Antibody recognition of a bacterial DUF503 protein

A histidine in a loop marks the antibody site on the target, a bacterial DUF503 domain-containing protein. Nearby lie a glycine and a leucine from another loop, flanked by helices rich in charged side chains. The binder was an antibody Fv. All structures and binding effects described here were computed, not measured.

Target sequence: MVVGIARYELVLHAPQNLKEKRGIVRKILGRCRERFPISAAEVGCHDLWQRASIGVAVVVADEAEADSVFARIEEEIDRIGLAEVCDRETEFVHL

Starting Fv: VH: QVQLVQSGAEVKKPGASVKVSCKASGYTFTDVIINWMRQAPGQGLEWMGWINPVFGLTNYADKFQGRVTFTLDTSISTAYMELSRLRSDDTAVYYCARNLLVGLRRYWAFGIWGQGTLVTVSS VL: DVVMTQSPLSLPVTLGQPASISCRSSQSLLLENGNNLLHWYLQKPGQSPQLLIYLGSNRASGVPDRFSGSGSGTDFTLKISRVEAEDVGVYYCMQTLYNPYTFGQGTKLEIK

Backbone model:
């Protein structure tokens, strides 16, 4: 059993204040939770208008399955068209 | 073939409103953001804002906030821009454009532009 | 607003010769992933703008390889290695990092 953990660093296009930024981040997190069997939250850059850090966790059989989920999440964030993923860091916990 | 086809030229009086349509074809309309720009005669380009077809979210340049409204009709793959309380200095060619799509990647450059819609505001 | 300053504003060029257009941004357009949110368009006489270069240096589909973009941060350059008659028009740089998105004033390229 593997718990995959990923952190995505996002650049957000054209929010005009923190309220708009947080609305965009909520929509991204909601879409990702809807499409993938994950836990997700905003975990950093809370005070920045054009930046967000989101964390994701998934329970899978192996690391390859976790990496596949993380790659598809990145594709979905891109598909949404509200943010650009500028970095992804991953970790795995074997149980 | 990817295209954006805009509605025809309009002549309006000061104080009226204008609604310009932008019909998309050749791609999945809900995949890509639509931007709106204008260009006054002999002048440069000015960005007015965008609409995200996934959530219906809009972002208006501050200059147009309160006068411009972007809408969509996804059933006919059409975006609309409505500008109210028109003035003579709103005379311009109005363009829609979608964000660039290369394969599955979206970029914030404007890859496909409509042909433009001349709006003339005169008394 | 981020100010985009183009130089020169008028660029007469002899057919077959190189041309260079400068674009300077009042703020850095460079992201941590190495991308610059700076794009170049050509508006030929009587036409809609068309994308030439995106993210500072990437040629859009169908754009001839005589067009190239370079630069990073605040200073960007569009080069045409050999100007052809079809290259006549107004060139715009545009940034898409900060709201509002802003264009340069335009550079009118003419054959002299």
């Amino acid at each position: 059993m593997v718990v995959g953990i990923a952190r995505y660093e996002l650049v957000l296009h054209a929010p005009q204040n923190l309220k708009e930024k947080r609305g965009i981040v909520r929509k991204i997190l909601g879409r990702c939770r809807e499409r993938f069997p994950i836990s997700a939250a905003e975990v950093g850059c809370h005070d920045l208008w054009q930046r967000a850090s989101i964390g994701v966790a998934v329970v899978v059989a192996d690391e390859a399955e976790a990496d596949s989920v993380f790659a598809r999440i990145e594709e979905e964030i891109d598909r949404i068209g509200l943010a650009e993923v500028c970095d992804r860091e991953t970790e795995f916990v074997h149980l | 073939q990817v295209q954006l086809v805009q509605s025809g030229a309009e002549v309006k009086k000061p104080g009226a409103s204008v609604k310009v349509s932008c019909k998309a074809s050749g791609y999945t309309f809900t995949d890509v953001i639509i931007n709106w720009m204008r260009q006054a005669p002999g002048q440069g380009l000015e960005w007015m804002g965008w609409i995200n077809p996934v959530f219906g979210l809009t972002n208006y340049a501050d200059k147009f906030q309160g006068r411009v409204t972007f809408t969509l009709d996804t059933s006919i793959s059409t975006a609309y821009m409505e500008l109210s309380r028109l003035r003579s200095d709103d005379t311009a060619v109005y363009y829609c454009a979608r964000n660039l799509l290369v394969g599955l990647r979206r970029y914030w450059a404007f890859g496909i532009w409509g042909q433009g819609t001349l709006v003339t505001v005169s008394s | 607003d981020v100010v985009m300053t183009q130089s020169p504003l008028s660029l007469p060029v002899t057919l077959g010769q190189p041309a260079s257009i400068s674009c300077r941004s009042s703020q850095s357009l460079l992201l941590e992933n190495g991308n610059n949110l700076l794009h170049w368009y050509l508006q030929k006489p009587g036409q809609s703008p068309q994308l030439l270069i995106y993210l500072g240096s990437n040629r859009a589909s169908g754009v001839p390889d005589r067009f190239s973009g370079s630069g990073s941060g605040t200073d960007f350059t569009l080069k045409i290695s050999r100007v052809e008659a079809e290259d006549v028009g107004v060139y715009y740089c545009m940034q898409t990092l900060y709201n509002p998105y802003t264009f340069g004033q335009g550079t009118k390229l003419e054959i002299k």

Numbering runs sequentially along each chain. Antibody residues are marked heavy or light, and all others belong to the target. In the starting model, heavy CDR-H2 covered Lys27 and Leu82, CDR-H3 reached His13, Asp78 and Arg79, and the light chain met Gln50, Arg51 and the strand bearing Glu84. Each candidate was made from, and compared with, the best design so far, called the reference.

The first candidate had glycine in place of heavy Arg106, arginine in place of heavy Trp108, tyrosine in place of light Leu37 and histidine in place of light Asn99. Predicted binding went down. The original heavy arginine had paired with Asp78, the tryptophan had hydrogen-bonded to His13, and the light asparagine to the Ala14 backbone. No reliable complex emerged to show which change mattered.

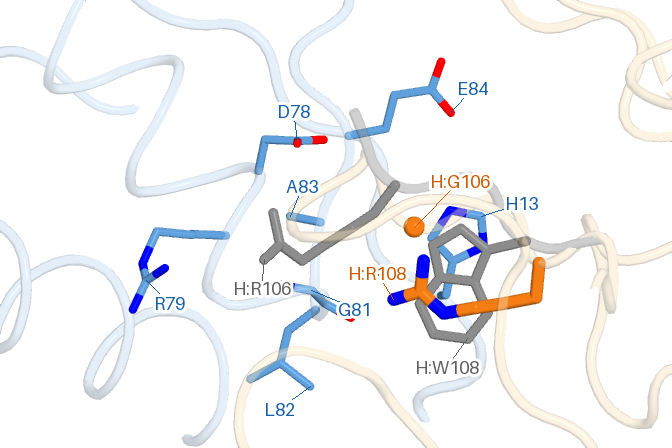
Glycine at heavy 106 and arginine at heavy 108 are laid onto the reference pose near His13, Asp78 and Arg79, with old side chains gray, new ones orange and target residues blue. In every panel, a dashed line is a polar contact in that particular model; a bond that most other predictions lack is treated as absent in the text.

Arginine in place of heavy Trp108, with histidine in place of light Asn99, was expected to lower affinity. This pair was therefore harmful without the other two edits. Its placement was uncertain, but a flexible cation is plausibly a poor substitute for a flat ring resting against His13 and Gly81.

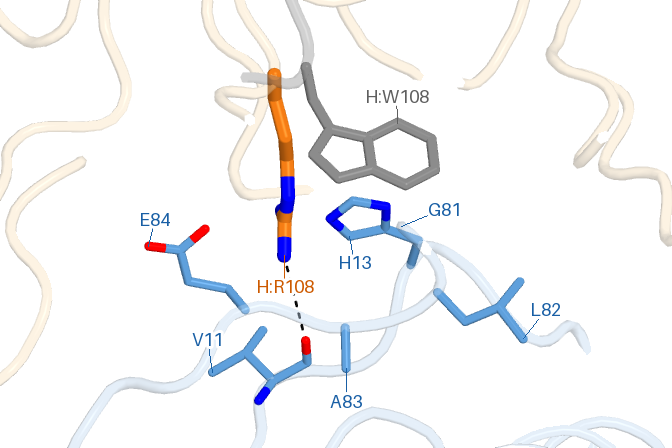
Arginine in place of heavy Trp108 is shown near His13, Gly81 and Glu84.

The candidate with valine in place of heavy Arg106 seemed, in the model, to bind far more strongly, and became the reference. The arginine had formed a salt bridge with Asp78 but also stood close to the positive Arg79. Valine rested on Gly81, whose lack of a side chain permits close approach. Heavy Trp108 gained a hydrogen bond to the Gly81 backbone and heavy Asn59 one to Glu20, while heavy Leu57 left Leu82 and light Thr96 lost its bond to His13. Relief of repulsion and a closer fit probably outweighed the losses.

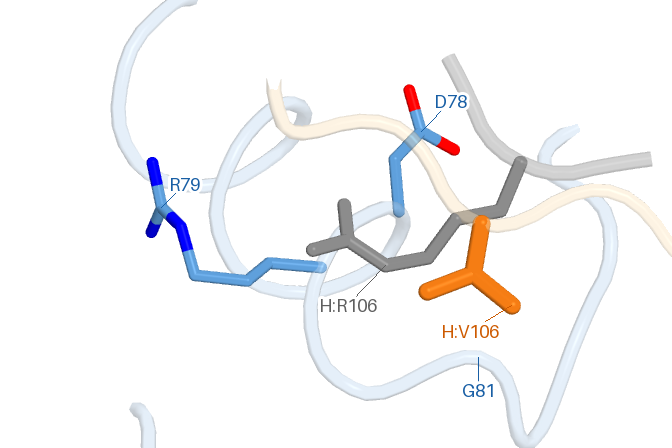
Valine in place of heavy Arg106 is shown with Asp78, Arg79 and Gly81.

A form with phenylalanine in place of heavy Leu104, aspartate in place of light Glu32, valine in place of light Leu97 and histidine in place of light Asn99 was predicted to perform far worse. The salt bridge to Arg51 and the backbone bond to Gln50 survived. Histidine, however, lacked the asparagine's hydrogen bonds to Ala14 and Gln16, and heavy Asn59 lost Glu20. These polar losses may have contributed.

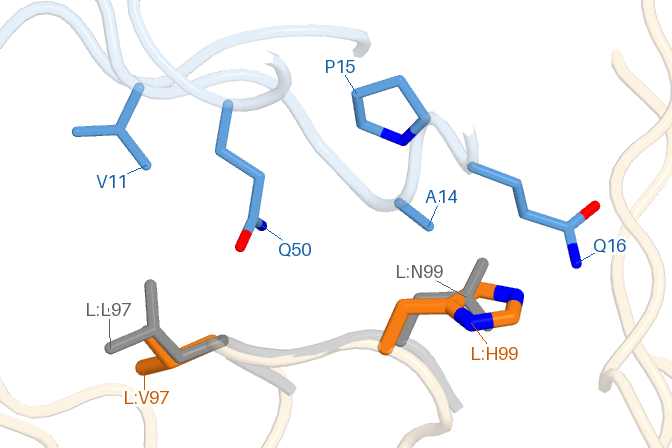
Histidine at light 99 and valine at light 97 appear beside Ala14, Gln16 and Gln50.

With tyrosine in place of heavy Trp108, computed binding fell steeply. Tryptophan had lain against His13 and hydrogen-bonded to both it and the Gly81 backbone. The candidate could not be placed reliably, which suggests that an aromatic ring alone did not reproduce the indole's size and bonding geometry.

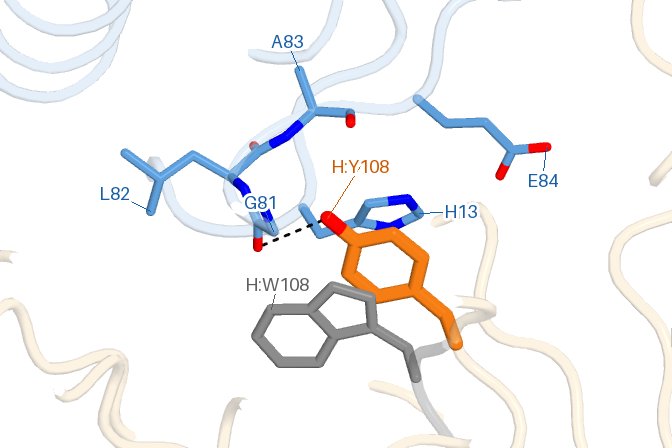
Tyrosine in place of heavy Trp108 is shown near His13 and Gly81.

Arginine in place of heavy Ile33, with proline in place of light Tyr101, was expected to lower affinity greatly. Isoleucine had covered Gly81, while tyrosine had bonded to His13 and touched Ala14. The new arrangement was unresolved, but crowding a charge against the glycine or removing the tyrosine hydroxyl could each have been costly.

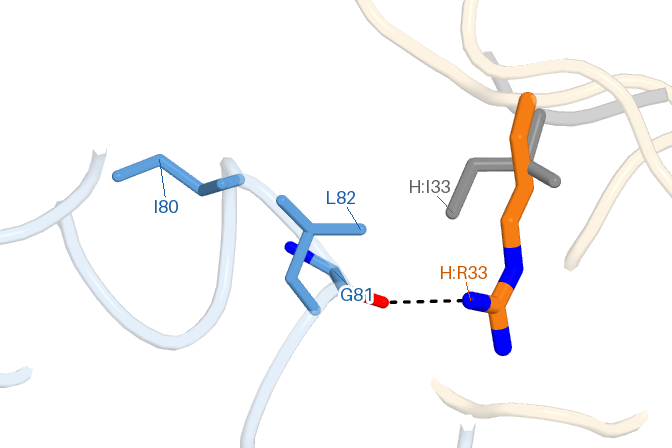
Arginine in place of heavy Ile33 appears beside Ile80, Gly81 and Leu82.

The candidate with threonine in place of heavy Asn59 and valine in place of light Leu31 appeared in the prediction to bind less strongly. Threonine still touched Ala14 but lost the hydrogen bonds to its backbone and to Glu20. Valine kept Cys86 but no longer reached Glu84. A new contact between heavy Trp47 and Ala14 apparently did not compensate.

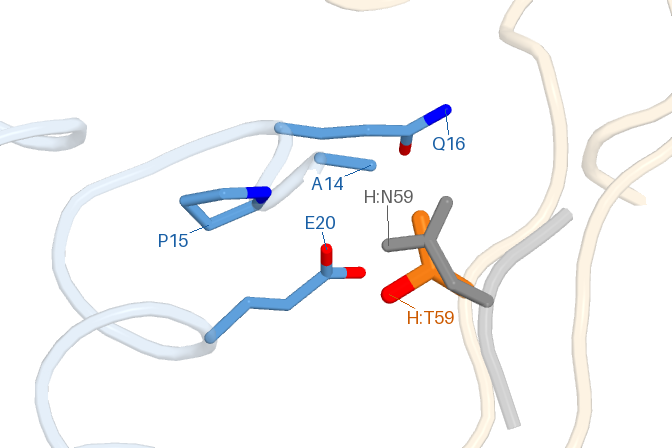
Threonine in place of heavy Asn59 is shown with Ala14, Gln16 and Glu20.

The form with alanine in place of light Leu31 was modelled as performing far worse. This CDR-L1 leucine had lain across Glu84 and Cys86. No dependable structure resulted, but a methyl group was probably too short to cover that strand.

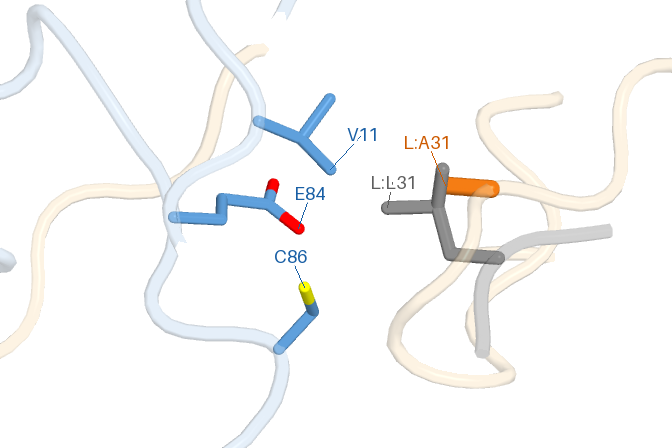
Alanine in place of light Leu31 appears near Val11, Glu84 and Cys86.

With aspartate in place of heavy Leu104, predicted binding dropped sharply. The leucine had only grazed Arg79, and an acid might have seemed a natural partner for that arginine. The candidate had no well-defined binding mode, and the contacts do not explain the loss.

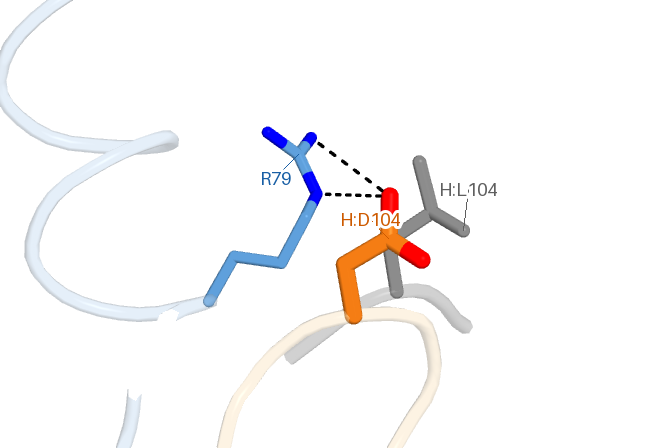
Aspartate in place of heavy Leu104 is shown with Arg79.

Glutamate in place of light Tyr98 was expected to reduce affinity greatly. The CDR-L3 tyrosine had merely brushed Gln50, whereas glutamate lay against it. Closer contact thus brought no benefit, and the cause remained unclear.

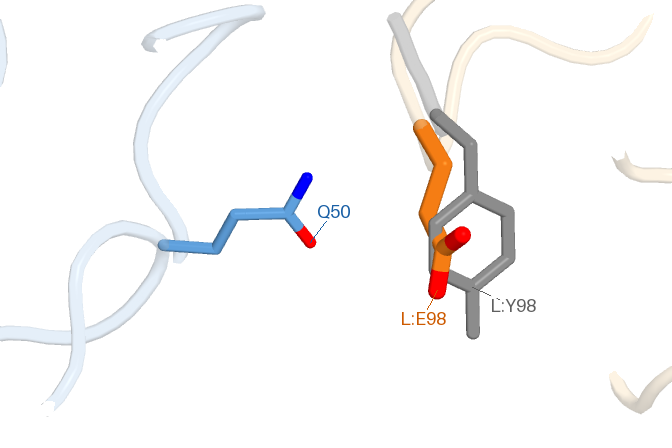
Glutamate in place of light Tyr98 appears beside Gln50.

The next candidate had glutamate in place of both heavy Val54 and heavy Leu100, threonine in place of heavy Asn59 and glutamine in place of light Asn99. It seemed by calculation to bind more strongly, and all four edits passed into the reference. Heavy Glu54 formed a salt bridge with Arg31, which valine had scarcely reached. Threonine here kept the bonds to Ala14 and Glu20, glutamine kept the bond to Ala14 but not to Gln16, and heavy Glu100 made no lasting target contact. The new charge pair was a plausible source of the gain, though it was not tested alone.

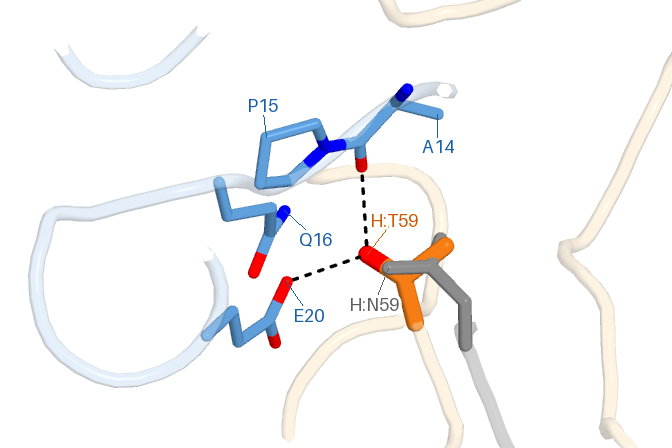
Threonine in place of heavy Asn59 is shown near Ala14, Pro15, Gln16 and Glu20.

The form with aspartate in place of light Leu97 was predicted to perform far worse than this reference. Leucine had bonded to Gln50 through its backbone, which aspartate could also offer, so that contact does not explain the result. The complex was uncertain, and the charge may have disturbed CDR-L3 itself.

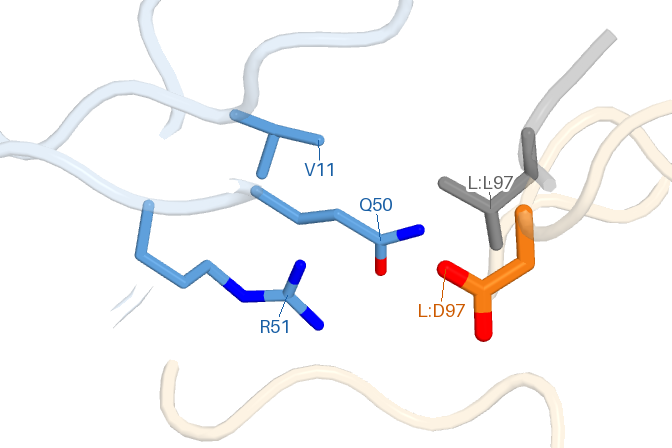
Aspartate in place of light Leu97 appears near Val11, Gln50 and Arg51.

With asparagine in place of heavy Trp50, phenylalanine in place of heavy Leu57, tyrosine in place of heavy Val106 and arginine in place of light Leu31, computed binding went far down. The original nonpolar side chains had between them covered Ile24, Gly81, Leu82, Glu84 and Cys86. Changing their size or polarity probably spoiled the fit, but no trustworthy structure showed where.

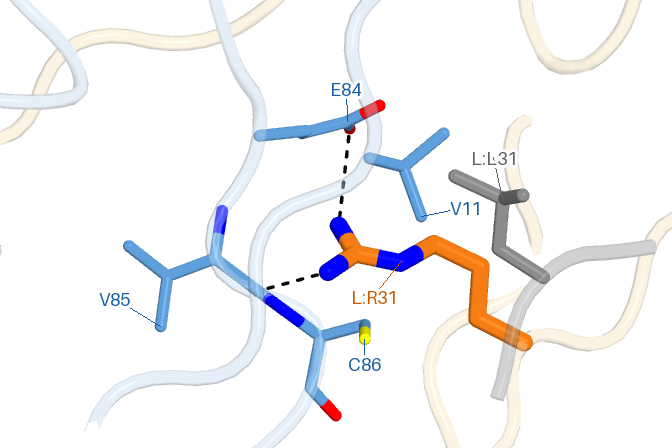
Arginine in place of light Leu31 is shown with Val11, Glu84 and Cys86.

Valine in place of heavy Leu57 was expected to weaken affinity severely. The CDR-H2 leucine had rested on Ile24 in a target helix. The new geometry was unresolved, but valine, shorter and branched nearer the backbone, may have failed to span the gap.

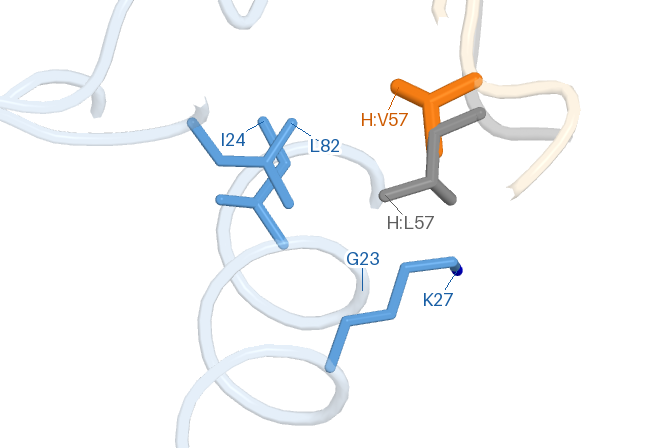
Valine in place of heavy Leu57 appears near Ile24, Lys27 and Leu82.

The candidate with tryptophan in place of heavy Glu54 and leucine in place of heavy Trp108 seemed, as modelled, to bind far less strongly. It gave no convincing complex. Tryptophan could not supply the salt bridge to Arg31, nor leucine the side-chain hydrogen bonding at His13 and Gly81, so either edit could have contributed.

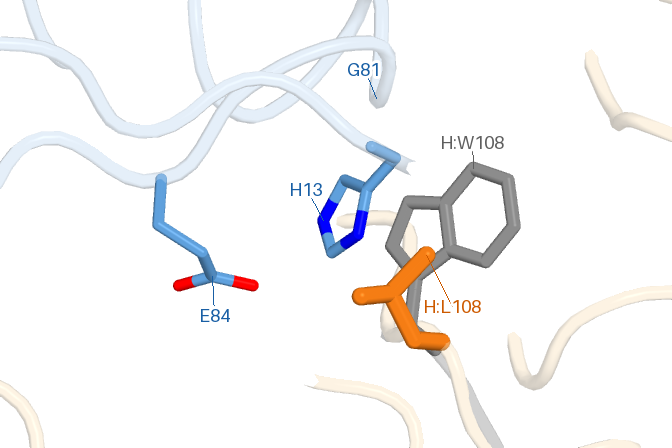
Leucine in place of heavy Trp108 is laid onto the reference pose beside His13, Gly81 and Glu84.

A form with isoleucine in place of both heavy Val102 and heavy Val106, valine in place of light Leu31 and histidine in place of light Gln99 was predicted to perform worse. Heavy Ile106 still met Gly81 but lost a backbone-to-backbone hydrogen bond with Asp78, and light Val31 again lost Glu84. These were the likelier causes, since histidine preserved the glutamine's contacts and heavy position 102 had no steady target partner.

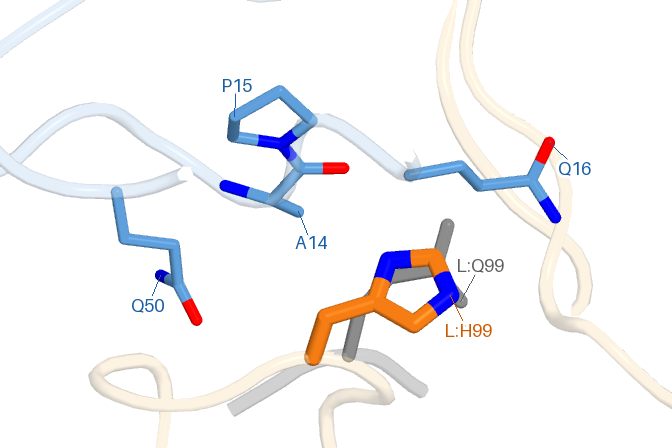
Histidine in place of light Gln99 is shown with Ala14, Gln16 and Gln50.

With histidine in place of heavy Asn52 and asparagine in place of heavy Thr59, predicted binding went up, and this candidate became the reference. Histidine kept the contact with Leu82 and added a hydrogen bond to the Ile80 backbone, while heavy Phe55 settled against Ile80. The restored asparagine made the same contacts as threonine. The gain may therefore have arisen around Ile80, although the edits were not separated.

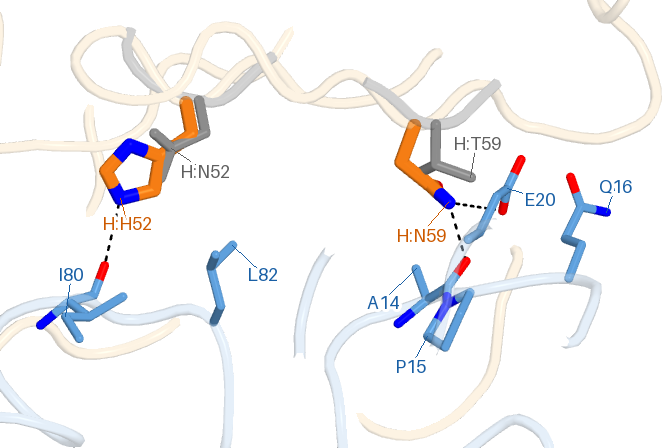
Asparagine at heavy 59 and histidine at heavy 52 appear with Ala14, Glu20, Ile80 and Leu82.

Arginine in place of heavy Glu54, with isoleucine in place of heavy Leu104, was expected to lower affinity greatly. The salt bridge gave way to a positive charge near Arg31 and Arg79, a likely source of repulsion. Isoleucine only skimmed Arg79, against which leucine had by now settled, and heavy Trp50 and heavy Phe55 lost touch with Ile24 and Arg31, respectively.

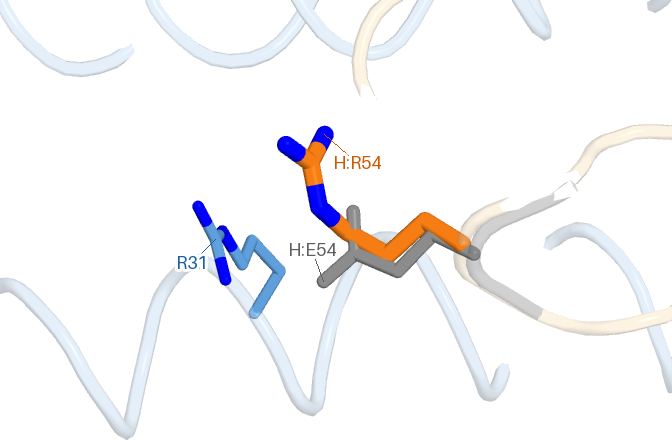
Arginine in place of heavy Glu54 is shown beside Arg31.

The best design overall differed from the start by heavy His52, heavy Glu54, heavy Glu100, heavy Val106 and light Gln99. It was predicted to bind far better than the start, with a confidently modelled interface.

Final Fv: VH: QVQLVQSGAEVKKPGASVKVSCKASGYTFTDVIINWMRQAPGQGLEWMGWIHPEFGLTNYADKFQGRVTFTLDTSISTAYMELSRLRSDDTAVYYCARNELVGLRVYWAFGIWGQGTLVTVSS VL: DVVMTQSPLSLPVTLGQPASISCRSSQSLLLENGNNLLHWYLQKPGQSPQLLIYLGSNRASGVPDRFSGSGSGTDFTLKISRVEAEDVGVYYCMQTLYQPYTFGQGTKLEIK

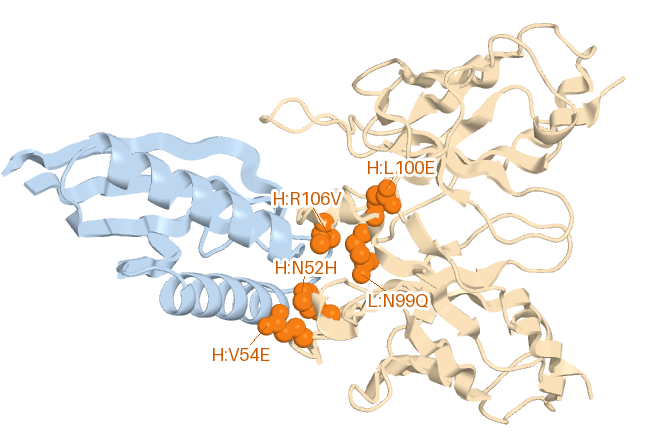
The whole final complex is shown with the target pale blue, the antibody pale orange and side chains that differ from the start as orange spheres.

The predictions favored tryptophan at heavy 108, linking His13 to Gly81, and a compact, uncharged valine at heavy 106. They also favored the full reach of leucine at heavy 57, against Ile24, and at light 31, against Glu84 and Cys86. Single edits supported each of these choices. Combined edits suggested an acid at heavy 54 facing Arg31, histidine at heavy 52 for the Ile80 backbone, and hydrogen-bonding side chains at heavy 59 and light 99 along the loop from Ala14 to Gln16, with heavy Ile33, heavy Trp50 and light Tyr101 retained. The predictions disfavored arginine at heavy 54 or 106, close to the target's own arginines, and any tested shortening of the leucines at heavy 57 and light 31. They also disfavored acids at heavy 104, light 97 and light 98, even though the original side chains there had made little contact with the target.